Edits to a minibinder against a Corynebacterium DJ-1/PfpI family protein

Target sequence: MFDFSNDEVKKAFAYFADNDKIVSVVCHGPCGLLDVTLANGAKLLDDRTVTGYSWTEEKLANRTDEVPFSLEDKLREQAGEYTTAKIPMTKHVVVDGNLITGQNPTSAAGVGEAVLKVVG

Starting binder: GEEEAEEFPVKSIEEVLEEVNELYAATGNEEVYRSLKKLVKVLEEVKKMGKEVLTVYSTNKGKYPEIIIFVLN

Computed backbone of the complex, before any changes:
């Protein structure tokens, strides 16, 4: 069973980030980036610019009672910067070195394009 | 490898496409469907470049996707 908040996912993120691999997430996938500590003791999200599924989008989808926390709030707390598209459910992709994030499922193609450019 | 698959549930392209189809069936959202299909096509292209791609994908029973992609050199 997959659970983006579990320790095995966090260990995988830390391992791949520590080894300069491409780490990309879409929609709610950024919840796996939360509370990830790298081998040197720093947080993965320290000073990073990211996006992820916004609280406005949760409200528009009527899912605010179905999620355990606001992903947006957690990302704003832990990342250096959290950005979103001006219009909910429109494409928004952020590339920060090898860390690529897409705000919503509409952004998935854009994340794929960004991955392709980074591998290059 | 094989031990990584048990601790970190990697999905094959076929499994990811099944999840994408399930989300479309649940939501009817053609824009999301096309976006996810394009993502899959791009990941296949990355694999053709000789990169190893690990995909973890869940639609949470058709509600919302949680997508993680690792590209290993």
């Amino acid at each position: 069973m997959f659970d983006f908040s579990n320790d095995e996912v966090k260990k995988a993120f830390a391992y791949f980030a520590d080894n300069d691999k491409i780490v990309s997430v879409v929609c709610h996938g950024p919840c796996g980036l939360l509370d990830v500590t790298l081998a040197n003791g720093a947080k993965l999200l320290d000073d990073r610019t990211v996006t992820g599924y916004s609280w406005t989008e949760e409200k528009l989808a009527n899912r605010t009672d179905e999620v355990p926390f606001s992903l947006e709030d957690k990302l704003r707390e832990q990342a250096g910067e959290y950005t979103t598209a001006k219009i909910p459910m429109t494409k928004h992709v952020v590339v920060d070195g090898n860390l690529i994030t897409g705000q919503n499922p509409t952004s998935a193609a854009g994340v794929g394009e960004a991955v392709l450019k980074v591998v290059g | 490898g094989e031990e990584e698959a048990e601790e970190f549930p990697v999905k094959s392209i076929e499994e990811v496409l099944e999840e994408v189809n399930e989300l479309y069936a649940a939501t009817g959202n053609e824009e999301v469907y096309r976006s996810l299909k394009k993502l899959v096509k791009v990941l296949e292209e990355v694999k053709k470049m000789g990169k190893e791609v690990l995909t973890v994908y869940s639609t949470n029973k058709g509600k919302y996707p949680e997508i993680i992609i690792f590209v290993l050199n």

Every structure and outcome here is computed rather than measured, with each effect drawn from a comparison of predicted interfaces.

1. In the starting design, our first reference, binder Val32 rests on target Pro105, and binder Ile68 on target Phe4, Phe13 and Val25. Would p.Val32Ala + p.Ile68Leu disrupt binding? Result: Yes, predicted binding weakens. Ala32 only grazes the proline, and Leu68 has no steady partner. Lost hydrophobic packing is the likely cause, though either edit could be responsible.

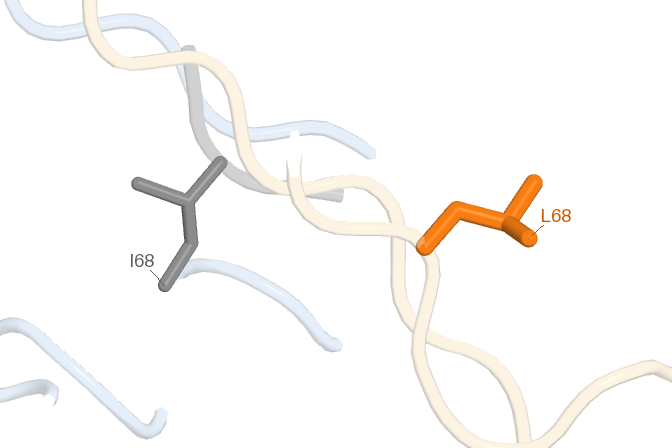
The p.Ile68Leu site, old binder overlaid on the new pose, with the old side chain gray, the new orange, and no target residue (otherwise blue) near enough to draw. The close-ups each come from a single predicted structure, whose polar contacts are dashed; the text counts only contacts that most of the models share.

2. Would p.Val32Leu alone, enlarging the side chain against target Pro105, make the binder worse or better? Result: Far worse, as modelled. Leucine still meets the proline, so the contacts do not explain the drop. Valine's compact shape may matter.

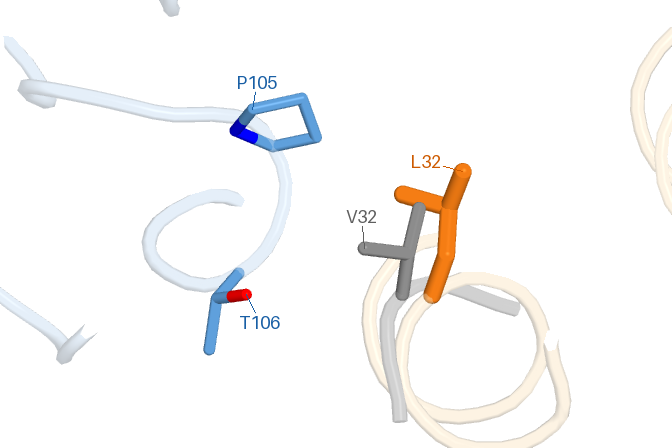
The p.Val32Leu edit beside target Pro105 and Thr106.

3. Binder Glu45, on the second helix, brushes target Leu116. Is binding better after p.Glu45Arg, or not? Result: Not better; the prediction is about unchanged. Arginine lies against that leucine, apparently adding little, and the edit is dropped.

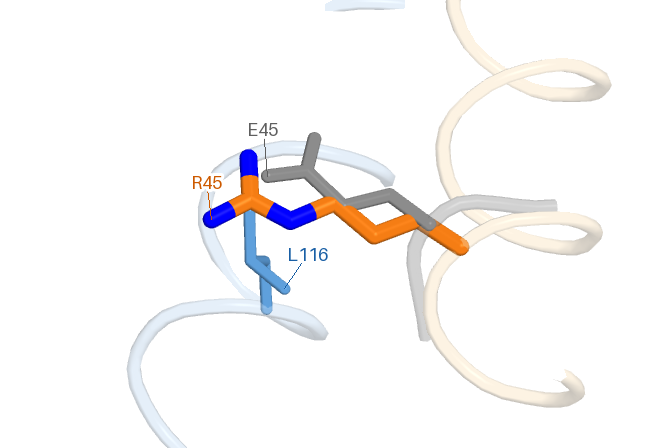
The p.Glu45Arg edit beside target Leu116.

4. Binder Ser35 hydrogen-bonds to the backbone of target Pro105, Thr106, Ala108 and Ala109, while binder Val71 pairs backbones with target Ile22. After p.Ser35Ile + p.Val71Ile, how well does the design bind? Result: Much less well, by prediction. No reliable pose emerges, so new contacts are unknown. Losing serine's hydroxyl is one plausible cause.

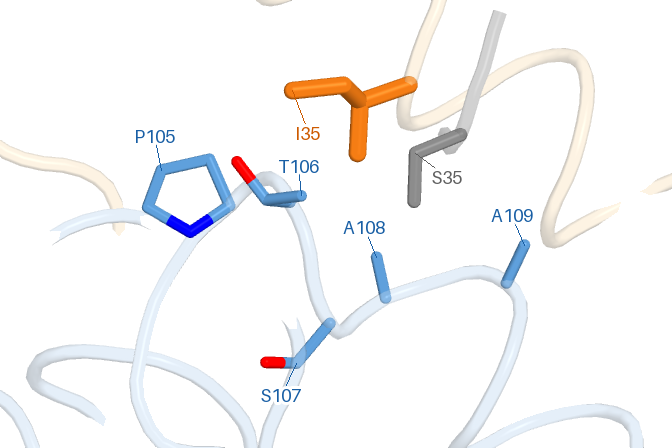
The p.Ser35Ile edit with target Pro105 through Ala109.

5. Binder Tyr64 lies against target His28 and Arg63. Would p.Ser35Thr + p.Tyr64Lys, changing it along with that hydrogen-bonding serine, disrupt binding? Result: Yes, modelled binding falls sharply. The binder shifts, Thr35 makes none of serine's hydrogen bonds, and Lys64 finds no lasting contact. Threonine's extra methyl may crowd the site, but the lost aromatic ring could also matter.

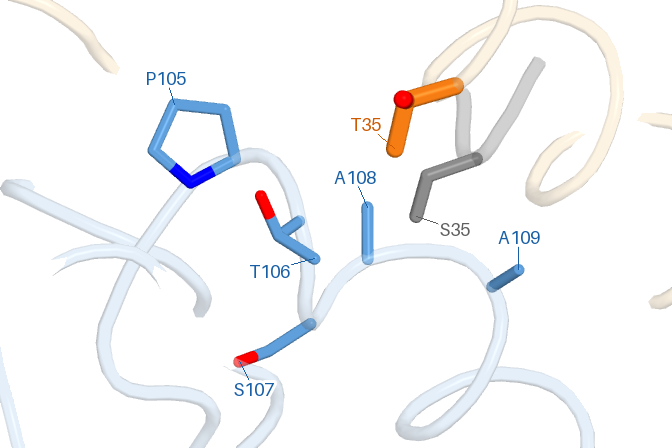
The p.Ser35Thr edit with target Pro105 through Ala109.

6. Binder Leu54, on the first strand, touches target Phe16. Hypothetically, would p.Leu54Trp make binding worse or better? Result: Neither, in the prediction. Tryptophan meets the same phenylalanine, suggesting that extra bulk offers little here. The reference stands.

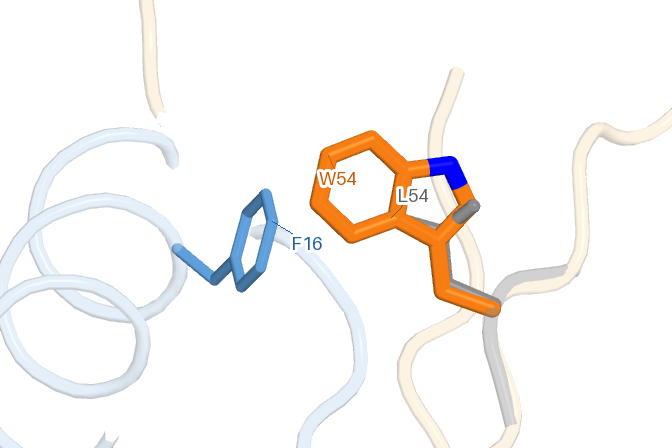
The p.Leu54Trp edit beside target Phe16.

7. Binder Glu7 sits near target Glu8, and binder Val42 touches target Gly112 and Leu116. Binder Lys63 has a backbone hydrogen bond to target Arg63 and a salt bridge to target Glu66, while binder Leu72 meets target Phe16. Is binding better after p.Glu7Gly + p.Val42Leu + p.Lys63Gly + p.Leu72His? Result: Better, yes, as computed, and this variant becomes the reference. Neither glycine holds a steady contact, Leu42 covers target Gly112 and Glu113, and His72 stays on target Phe16. Relief of charge repulsion and altered helix packing may both help, but no edit is isolated.

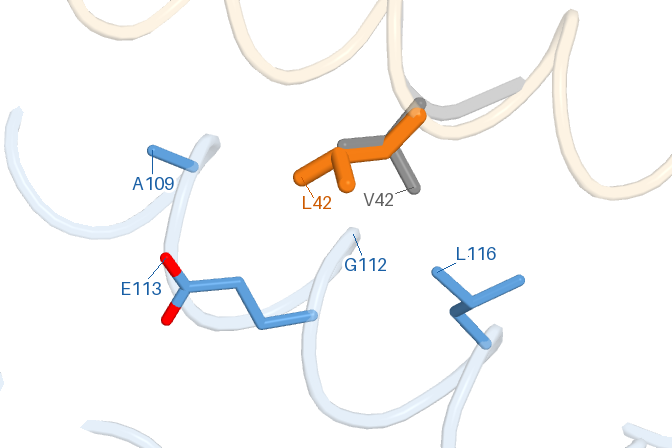
The p.Val42Leu edit with target Ala109, Gly112, Glu113 and Leu116.

8. Binder Phe70, on the second strand, nestles among target Ala12, Phe13, Phe16 and Val23. After p.Phe70Trp, how well does the design bind? Result: Less well, the prediction says. The pose moves, and tryptophan trades target Phe13 and Val23 for Tyr15. The larger ring probably does not fit this hydrophobic pocket.

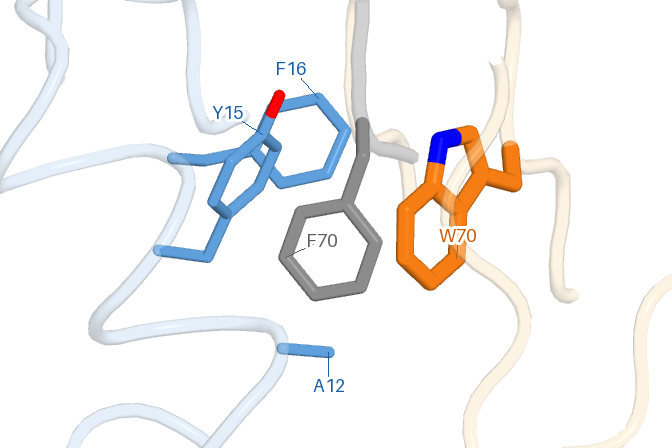
The p.Phe70Trp edit with target Ala12, Tyr15 and Phe16, old binder overlaid on the new pose.

9. Binder Glu45 skims target Leu116, and binder Ile67 both packs and pairs backbones with target Val26. Would p.Glu45Ala + p.Ile67Thr disrupt binding? Result: Yes, binding is expected to suffer. In a shifted pose, Ala45 has no regular partner and Thr67 merely grazes target Phe4. A smaller, polar residue may loosen the strand pairing, although the edits are not separated.

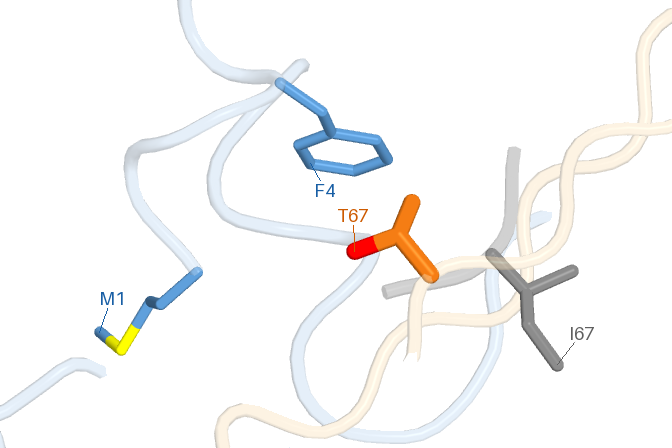
The p.Ile67Thr edit with target Met1 and Phe4, old binder overlaid on the new pose.

10. Binder Val71 pairs with and leans on target Ile22. Would p.Val71Ile alone make binding worse or better? Result: Neither, as modelled, so valine stays. Isoleucine keeps those contacts and adds target Val115. This tolerance points to the serine edit as the trouble in variant 4, though the reference has since changed.

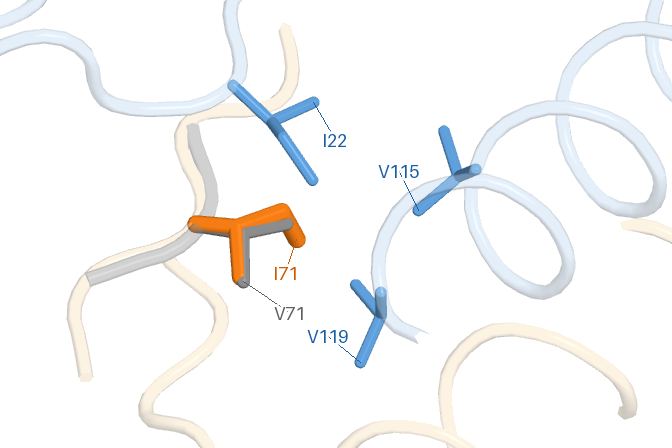
The p.Val71Ile edit with target Ile22, Val115 and Val119.

11. Binder Asn60 touches target Met1, and binder Glu66 hydrogen-bonds to the backbone of target Phe2, Asp3 and Phe4. Binder Ile69 pairs with target Ser24, and binder Phe70 fills its hydrophobic pocket. Is binding better after p.Asn60Lys + p.Glu66Val + p.Ile69Tyr + p.Phe70Asn? Result: No, it is predicted to be worse. The binder moves, leaving Val66 and Tyr69 without stable contacts. Lys60 brushes target His28 and Arg63, and Asn70 retains only target Phe16. Binder Ile67 also loses its backbone pairing, so a disturbed strand is the likely explanation.

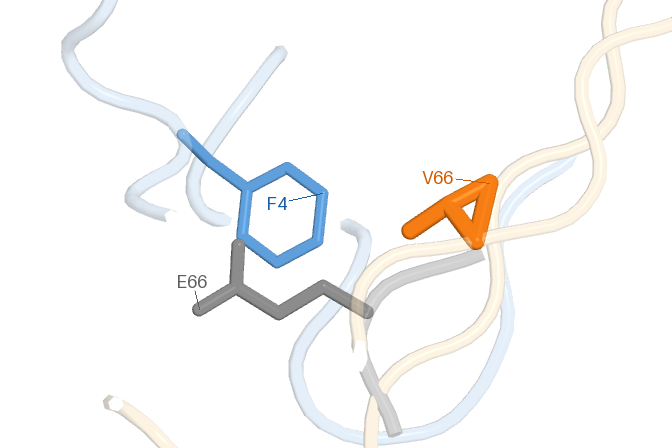
The p.Glu66Val edit with target Phe4, old binder overlaid on the new pose.

12. Binder Ser35 bonds to the backbone around target Thr106, and binder Asn60 meets target Met1. After p.Ser35Ile + p.Asn60Glu, how well does the design bind? Result: Far less well, as computed. Ile35 touches target Thr106 and Ala108 without hydrogen bonds. Glu60 keeps the methionine contact but brings negative charge near target Asp3. Lost bonds and repulsion could both contribute.

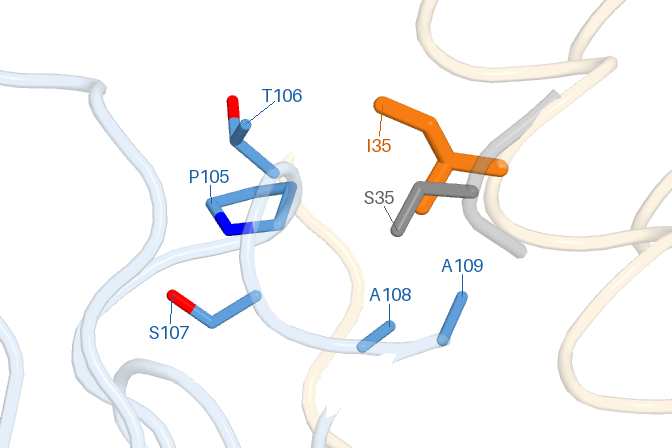
The p.Ser35Ile edit with target Pro105 through Ala109.

13. The binder's last residue, Asn73, just reaches target Lys21. Would p.Asn73Ser disrupt binding? Result: No, predicted binding looks undisturbed. Serine's contact is equally faint, suggesting that this end contributes little. The edit is not kept.

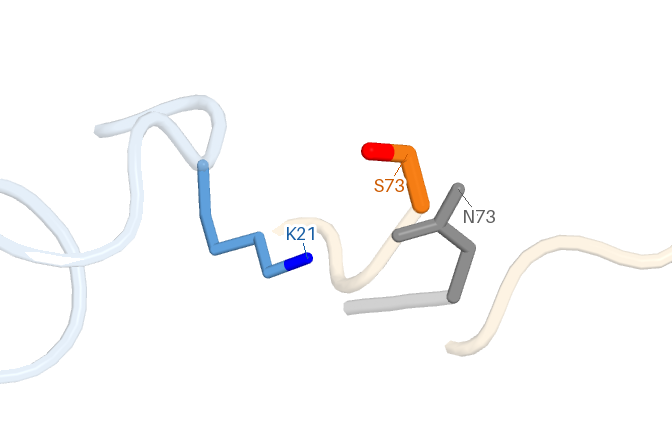
The p.Asn73Ser edit beside target Lys21.

14. Binder Lys51, in a loop, has no consistent target partner in the reference. Hypothetically, would p.Lys51Tyr make binding worse or better? Result: Better, by prediction, giving a new reference. Tyrosine lies against target Val119 and hydrogen-bonds to its backbone. A ring tipped with a hydroxyl probably suits this helix end, which offers both nonpolar surface and a backbone partner.

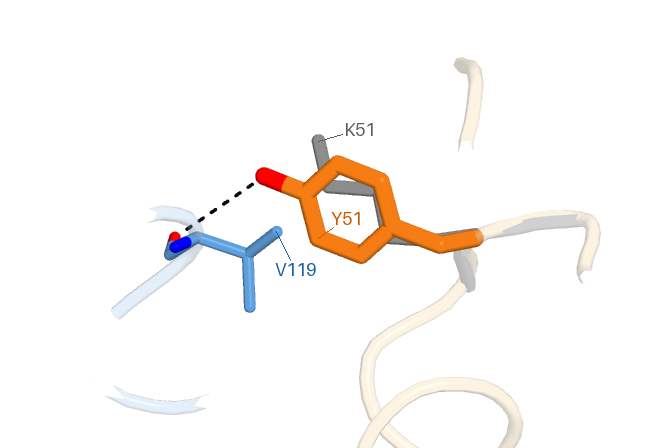
The p.Lys51Tyr edit beside target Val119.

15. Binder Leu36 and Leu39 both rest on target Ala108. Is binding better after p.Leu36Val + p.Leu39Phe, or not? Result: Not better; modelled binding is far worse. Phe39 reaches target Val26, Ala108, Val111 and Gly112, but Val36 makes only glancing contact, and binder Tyr64 and Pro65 lose backbone hydrogen bonds to target His28. The ring may wedge the surfaces apart, or the shorter valine may leave a gap.

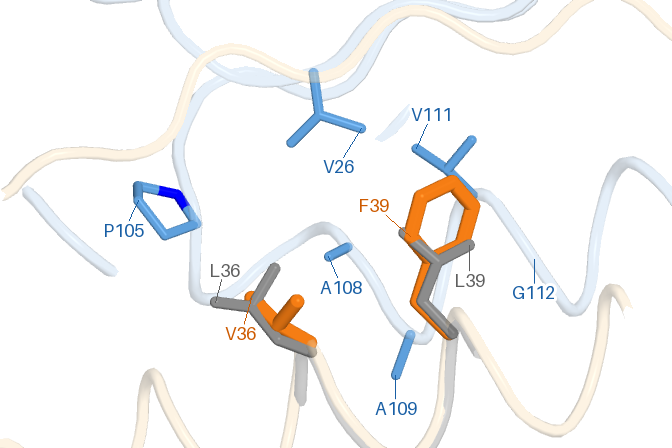
The p.Leu36Val + p.Leu39Phe edits with target Val26, Pro105, Ala108, Ala109, Val111 and Gly112.

16. Binder Lys38 touches target Ala109 and forms a salt bridge with target Glu113, while binder Pro65 pairs backbones with target His28. After p.Lys38Arg + p.Pro65Leu, how well does the design bind? Result: Better than before, as predicted, and both edits are kept. Arg38 preserves lysine's contacts. Leu65 packs against target Cys27 and Pro105, keeps the pairing and adds a backbone hydrogen bond to target His28. Leucine's greater reach and its backbone NH, which proline lacks, may explain the gain, though arginine could contribute.

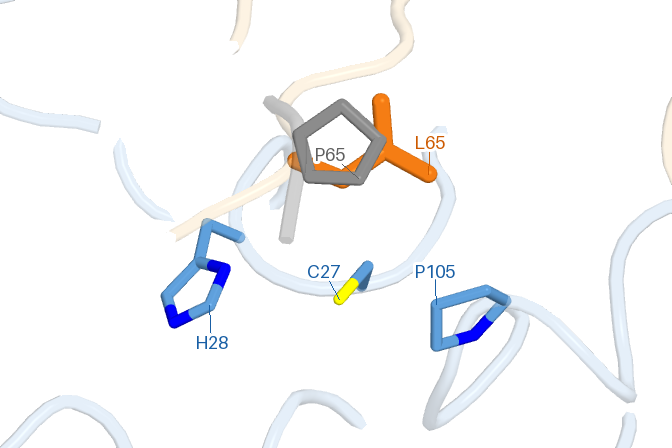
The p.Pro65Leu edit with target Cys27, His28 and Pro105.

Variant 16 is the best overall and is predicted to bind far better than the start. It carries p.Glu7Gly + p.Lys38Arg + p.Val42Leu + p.Lys51Tyr + p.Lys63Gly + p.Pro65Leu + p.Leu72His.

Final binder: GEEEAEGFPVKSIEEVLEEVNELYAATGNEEVYRSLKRLVKLLEEVKKMGYEVLTVYSTNKGGYLEIIIFVHN

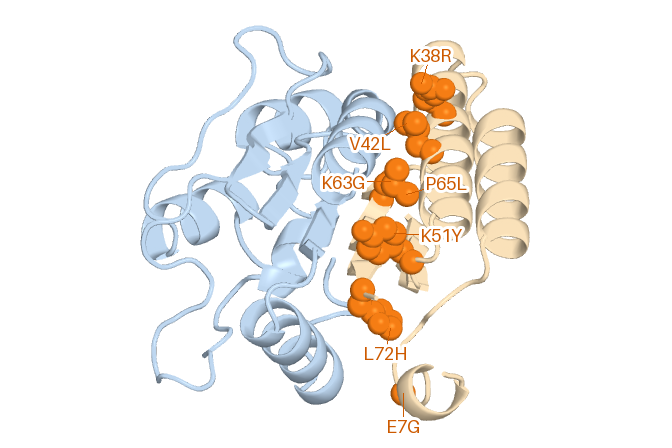
The final complex, target pale blue and binder pale orange, with side chains that differ from the start as orange spheres.

What does this target want from a binder? The predictions favor a strand whose positions 65, 67, 69 and 71 pair with target His28, Val26, Ser24 and Ile22. Its preferred side chains are hydrophobic and closely fitted: leucine at 65, isoleucine at 67 through 69, phenylalanine at 70, and valine or isoleucine at 71. On the binder's second helix they favor valine at 32, a small hydrogen-bonding serine at 35, leucines at 36, 39 and 42, and a positive charge at 38 facing target Glu113. In the following loop, tyrosine at 51 adds a hold on target Val119.

They disfavor leucine at binder position 32 and tryptophan at 70. Less directly, the combined edits argue against replacing binder Ser35, putting polar residues at the strand's packing positions, or placing acidic groups near target Asp3 and Glu8. Extra bulk is best avoided wherever it costs backbone hydrogen bonds.